A binder to the sporulation protein SsgA faced a mixed surface of strands and loops, where exposed nonpolar side chains lay among charged ones. It had to cover the former without stranding the latter away from water or a partner. All structures and binding effects described here were computational predictions, not measurements.

Target sequence: MHALTTPITMRLITGERHTRDLDVAWSYRPDDPCVISLDFRGSGSDAVWELSRDLLAAGVRTPAGEGDVHVSPFDGTRTLIALGGVEGVALLAVRTEELDRFLAATDELVPAGSEHSRIDWDHDLARLLAG

Starting 73-residue minibinder: MRIYKKFNILSRKELLKSIKDLFEEAYDDMGKETFISVPQFLANLLGVDPSDVEFDDKDDVIEFFKKLLEEAQ

Structure prediction before any mutation:
């Protein structure tokens, strides 16, 4: 029922040997259980990215990509996330421990693999019954 | 609302240089499963095919980056 929102520091790679730390709000809502939101608005951008929870979970273990989002383990302690666009890619690093902790918290709310059994059926049925 | 906004984005060449630099900084700390992931990440991200090179060690990955940078000229 309750949304999960937590700040996680991510490192934006801005060039060779140049980085900038961003405080990013990571959010998960049980009523939208397949999606994790990354809100960069506190870091001087208007960007909010919606990422597949399954993609993030897979990408922590082995490189995975879907559309404009690519996720890969890097060095045992960091996970890379590339957010693409027509003109190029934003490359971010996050501590794998922080990402795993967030994913575990989302799994406590809606276990992985059970998302479809929860999504809209109760809501749609309640709307039909309430009239 | 729109997800494509002003942040520092990397061109293809800048991305290759930045990942190579990160790989070199982490060189001593990488295990085999980690360093073979990097070419797969690049292949997925950039549409680059790493299949012509077997990555037996970390230096093979560094040579792969050098080849890609030469081709990106």
């Amino acid at each position: 029922m309750h949304a999960l929102t937590t700040p996680i520091t991510m490192r934006l790679i801005t060039g060779e040997r140049h980085t900038r730390d961003l405080d990013v709000a990571w959010s998960y809502r049980p009523d939208d259980p397949c999606v994790i939101s990354l809100d960069f608005r506190g870091s001087g951008s208007d960007a909010v990215w919606e990422l597949s929870r399954d993609l993030l979970a897979a990408g922590v273990r082995t490189p995975a990509g879907e559309g404009d989002v690519h996720v890969s383990p890097f060095d045992g302690t960091r996970t890379l996330i590339a957010l693409g666009g027509v003109e190029g890619v934003a490359l971010l690093a996050v501590r794998t421990e922080e990402l795993d902790r967030f994913l575990a918290a989302t799994d406590e709310l809606v276990p992985a693999g059970s998302e479809h059994s929860r999504i809209d059926w109760d809501h749609d049925l309640a709307r039909l019954l309430a009239g | 609302m729109r997800i494509y906004k002003k942040f520092n984005i990397l061109s293809r060449k800048e991305l290759l240089k930045s990942i190579k630099d990160l790989f070199e900084e982490a060189y001593d700390d990488m295990g085999k499963e980690t360093f073979i992931s990097v070419p797969q990440f690049l292949a997925n991200l950039l549409g680059v095919d790493p299949s012509d090179v077997e990555f037996d060690d970390k230096d093979d990955v560094i040579e792969f980056f050098k080849k890609l940078l030469e081709e990106a000229q």

The binder met the target through an N-terminal loop and two helices. Each variant carried swaps in the binder and was compared with the template, the best design up to that point.

## Variant 1: L42V

Predicted binding by the L42V variant surpassed that of the starting design. Neither leucine nor the smaller valine at this helix 2 position made a steady target contact, so the contacts did not explain the gain. The variant became the template.

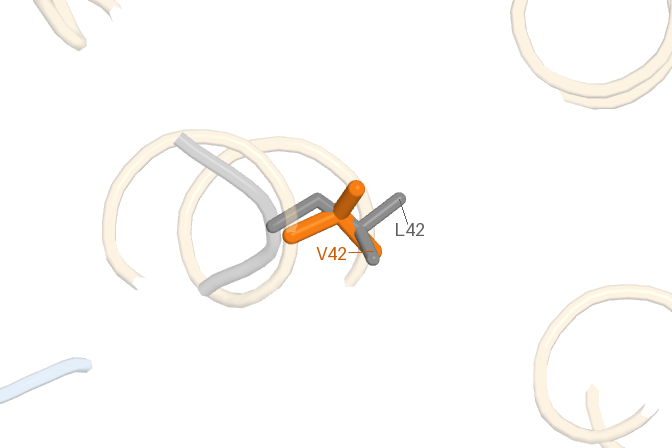
The binder's L42V swap, with the old side chain gray and the new one orange; target residues, blue in other close-ups, are too distant to appear. Only one of the repeated predictions is pictured each time, with dashes for its possible hydrogen bonds; some don't hold up in repeat predictions, and the text doesn't count them.

## Variant 2: R2Y/N8I/V38M/F41M

R2Y/N8I/V38M/F41M was predicted to be strongly detrimental, and no reliable pose emerged. In the template, binder F41 in helix 2 had lain against target P63, H70, V71, S72, L80, A82 and L91, while binder V38 and N8 met target F74 and T14, respectively. Flexible methionine may have filled the ring's place poorly, although no swap was isolated.

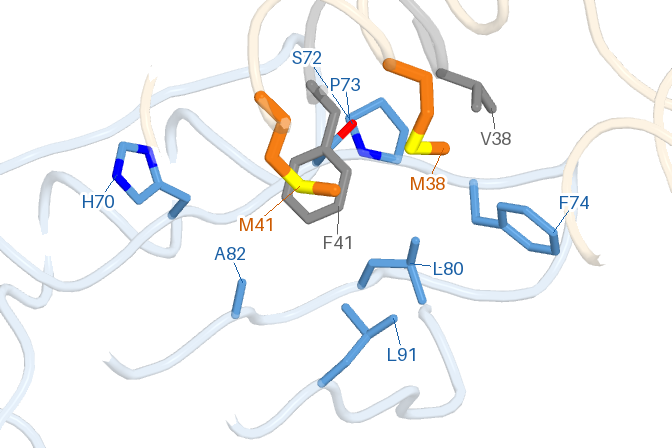
F41M and V38M with target H70, S72, F74, L80, A82 and L91.

## Variant 3: Y4F/L10M/S37A/F41Y

The Y4F/L10M/S37A/F41Y variant's expected affinity sank far below the template's, and its placement was uncertain. Binder Y4 had touched target W49, binder L10 target T14 and L91, and binder S37 target P63. Tyrosine kept a ring at position 41 but added a hydroxyl that may have been hard to accommodate; the other swaps could also have contributed.

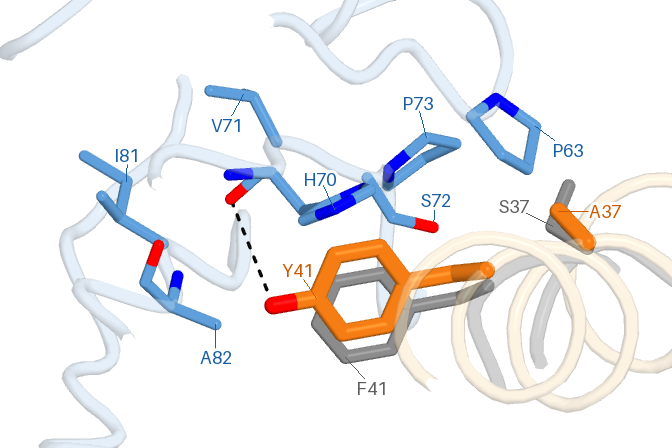
F41Y and S37A with target P63, H70, V71, S72, P73 and A82.

## Variant 4: R2M/K6N/F41H/L45Q

Following R2M/K6N/F41H/L45Q, the binder was predicted to bind much less tightly, with no dependable pose. Binder R2 and K6 had lacked steady contacts, whereas L45 had rested on target H70 and A82. Making both 41 and 45 polar plausibly weakened the hydrophobic face of helix 2.

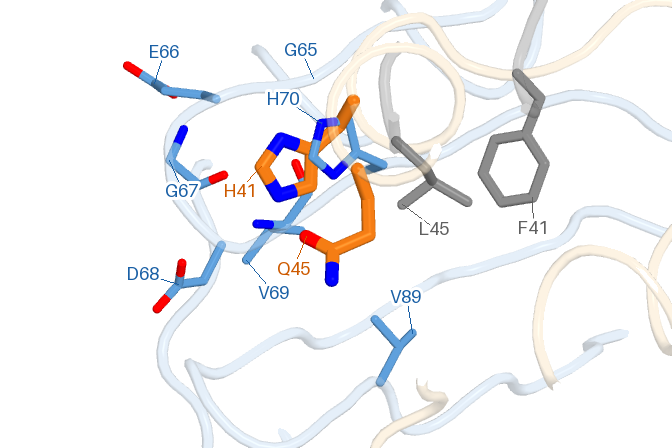
F41H and L45Q, laid onto the earlier design's pose, near target D68, V69, H70 and V89.

## Variant 5: F41I

F41I looked like a large downgrade in the calculations, which could not place the binder with confidence. This swap alone removed the ring while keeping the side chain hydrophobic. Together with the methionine, tyrosine and histidine variants, it suggested that the patch around target H70 and L80 favored a broad, flat, nonpolar group.

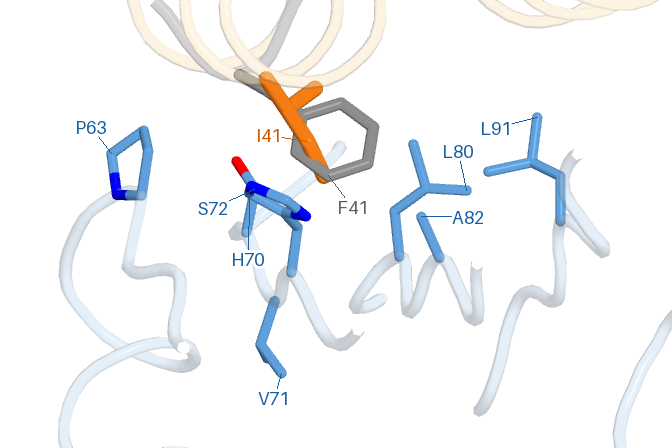
F41I with target P63, H70, V71, S72, L80, A82 and L91.

## Variant 6: N8E/R12P/F23L/A26N

Modelled binding by the N8E/R12P/F23L/A26N variant far surpassed the template's. In the N-terminal loop, binder E8 kept the contact with target T14, reached target L12 and formed a salt bridge with target R20. In helix 1, L23 settled against target F74, which F23 had only grazed, and N26 kept alanine's F74 contact while hydrogen-bonding to target R78. Binder P12 merely brushed target V86 and E87.

Elsewhere, binder E24 and E25 gained salt bridges with target R17, and binder T34 a hydrogen bond to the target F74 backbone. Binder D21 no longer lay close to the like-charged target E16, and a few packing contacts disappeared. Better charge pairing probably helped, but no single swap could be credited. All four were carried forward in the new template.

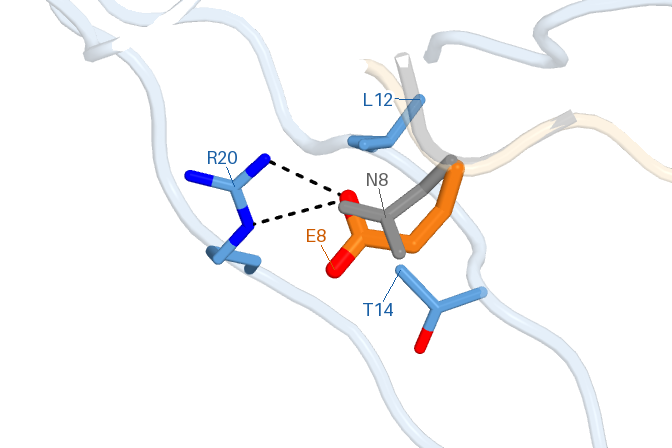
N8E with target L12, T14 and R20.

## Variant 7: E8K/E24Q/N26L/T34S

E8K/E24Q/N26L/T34S was computed to be highly detrimental. Binder K8 lost the salt bridge to target R20, neutral Q24 lost the one to target R17, and L26 could not hydrogen-bond to target R78. Binder S34 still bonded to the target F74 backbone. The combined loss of arginine partners was a likely cause.

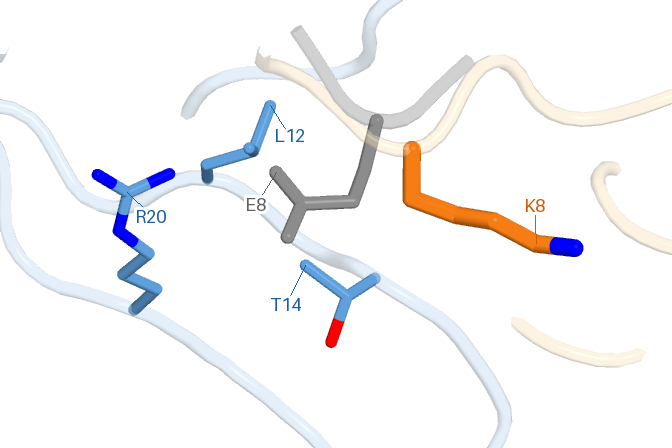
E8K with target L12, T14 and R20.

## Variant 8: D21P

The D21P variant's predicted affinity fell far below the template's. Proline still touched target R17 but could not form aspartate's salt bridge, and binder E24 lost its bridge too. New hydrogen bonds from binder S18 to the target backbone did not compensate. Proline may also have distorted helix 1, so charge was not the only possible cause.

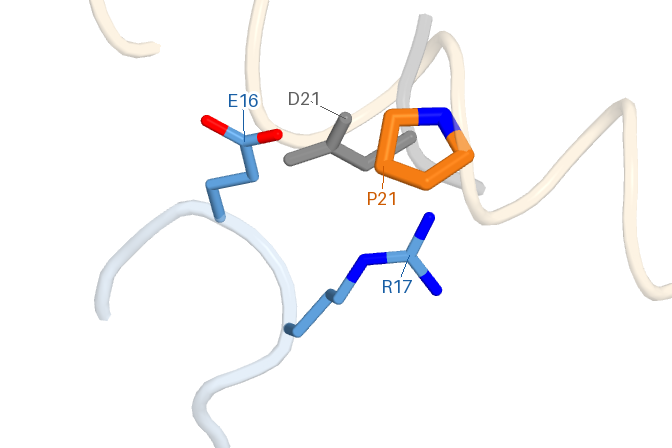
D21P with target E16 and R17.

## Variant 9: M30L

After M30L, the binder was expected to bind less tightly. Methionine, in the loop between the helices, had made no steady contact in the template, whereas leucine packed against target F74. The added contact did not account for the decline.

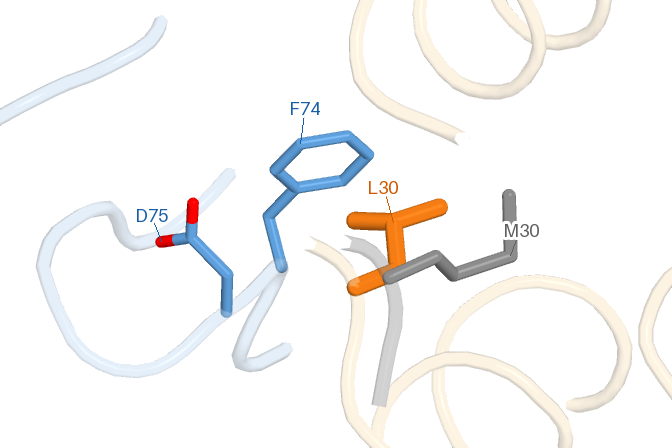
M30L with target F74 and D75.

## Variant 10: E33D

E33D emerged from modelling as a major downgrade. Binder E33 in helix 2 had rested against target D75, and the shorter aspartate lost that contact. Since the charge was unchanged, reach or aspartate's lower helix propensity may have mattered.

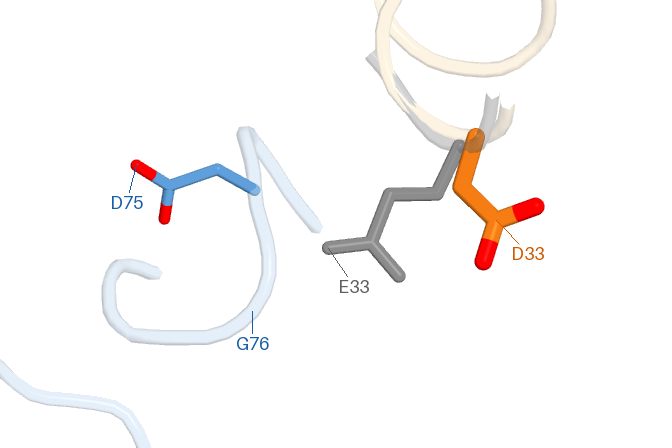
E33D with target D75 and G76.

## Variant 11: E8D/S11D/L23F/T34R

Computed binding by the E8D/S11D/L23F/T34R variant trailed the template's by a wide margin. Binder D8 kept the charge but lost target L12 and R20, suggesting that glutamate's length mattered. Binder F23 scarcely reached target F74, and D11 stayed peripheral. Binder R34 lay across target P73 to D75, bonding to the backbone of D75 instead of F74. The individual costs were not separable.

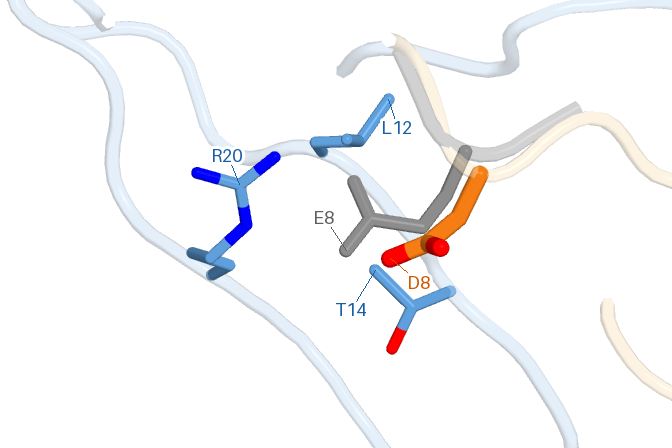
E8D with target L12, T14 and R20.

## Variant 12: L10Q

L10Q was predicted to be very detrimental, and the pose shifted. Glutamine retained the backbone pairing with target V89 and added a hydrogen bond to the target I13 backbone, but lost leucine's packing on target L91. Nonpolar contact appeared to be worth more at this loop position than the extra bond.

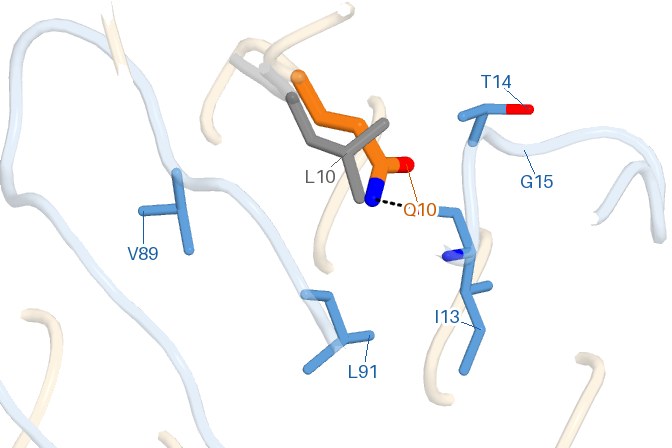
L10Q with target I13, T14, G15, V89 and L91.

## Variant 13: I9P/L22T/E33D/Q40H

The I9P/L22T/E33D/Q40H variant's modelled affinity dropped far below the template's, with no trustworthy pose. Binder I9 had covered target G88 and V89, binder L22 target F74, and binder Q40 target P63. Proline may have disturbed the adjacent backbone pairing, but E33D had already been costly alone.

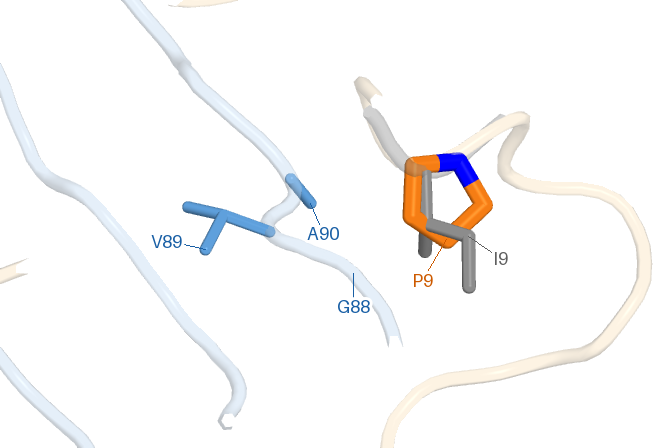
I9P with target G88, V89 and A90.

## Variant 14: K6V/D21G/Q40E/N44I

With K6V/D21G/Q40E/N44I, the binder was expected to bind far less tightly. Binder V6 gained contact with target F40, and binder I44 and E40 both touched target P63. However, G21 gave up the salt bridge to target R17, and binder N26 and T34 lost interactions with target F74. As with proline, losing D21 may have contributed.

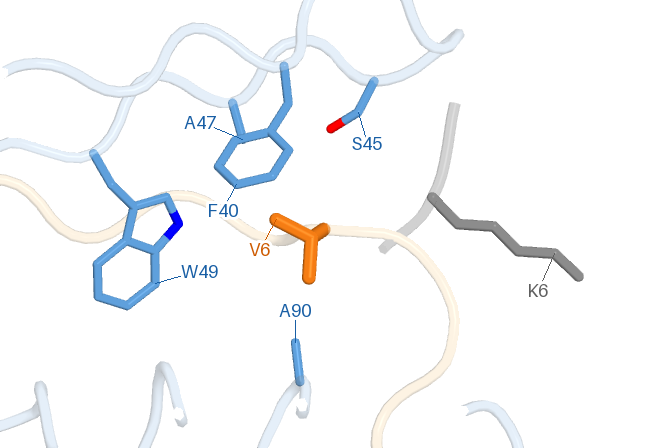
K6V, with the old binder laid onto the new pose, near target F40, S45, A47, W49 and A90.

## Variant 15: K5N/F7I/D21Y/N26Y

K5N/F7I/D21Y/N26Y appeared to be a downgrade in predicted binding. Binder N5 made no steady contact, and I7 traded target F40 for target L12. The tyrosines packed on the target, Y21 at E16 and R17 and Y26 at F74 and D75, but the salt bridges to R17 and hydrogen bond to R78 vanished. The added packing seemed insufficient to replace them.

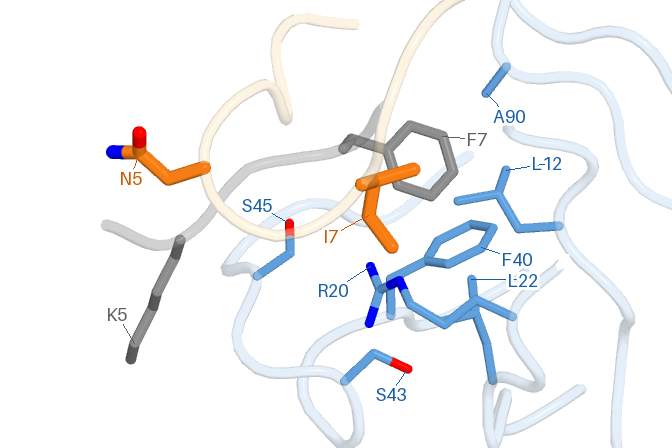
F7I and K5N with target L12, R20, L22, F40 and S45.

## Variant 16: F7W/L15F/V38A/Q40L

Predicted binding by the F7W/L15F/V38A/Q40L variant lagged far behind the template's. Binder W7 touched target L12 instead of L22, F40 and S45, perhaps because it was too bulky, and the small A38 lost target F74. Binder F15 added target L91 and L40 kept target P63, apparently without offsetting these losses.

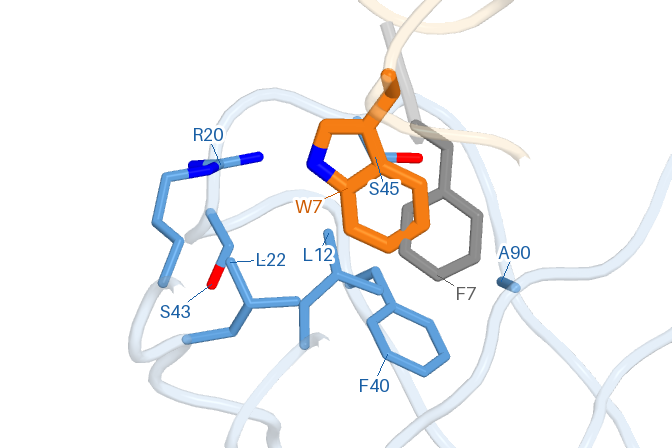
F7W with target L12, R20, L22, F40 and S45.

## Variant 17: N44G

N44G was computed to be inconsequential. Asparagine in helix 2 had only skimmed target P63 and H70, while glycine made a backbone hydrogen bond to H70. The side chain seemed dispensable, and the template was retained.

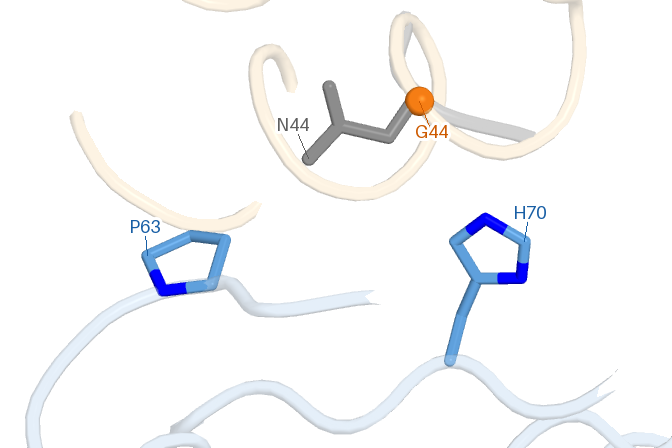
N44G with target P63 and H70.

## Final design and target preferences

The best design was variant 6, carrying N8E/R12P/F23L/A26N/L42V. It had a confidently modelled interface and was predicted to bind far better than the start.

Final sequence: MRIYKKFEILSPKELLKSIKDLLEENYDDMGKETFISVPQFVANLLGVDPSDVEFDDKDDVIEFFKKLLEEAQ

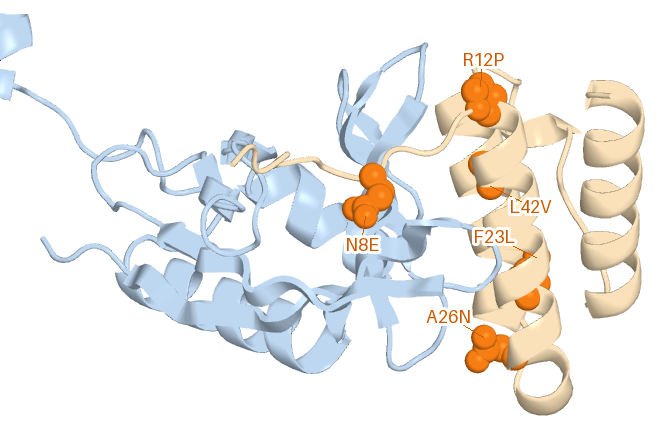
The final complex, with the target pale blue, the binder pale orange and side chains that differ from the start as orange spheres.

The predictions favored phenylalanine at binder position 41, on the patch around target H70 and L80, and leucine at 10, against target L91. They also favored D21 beside target R17 and glutamate over aspartate at 33. Each preference was supported by a single swap.

Less directly, they favored a long acidic side chain at binder position 8 for target R20, acids at 24 and 25 for target R17, and a hydrogen-bond acceptor at 26 for target R78. Binder F7 and I9 supplied further nonpolar packing, and binder L22, L23, T34 and V38 gathered around target F74.

The changes to avoid were replacing the F41 ring, making position 10 polar, placing proline at 21, and shortening or removing the interface acids. Extra hydrophobic contact, as with leucine at 30, did not by itself improve predicted binding.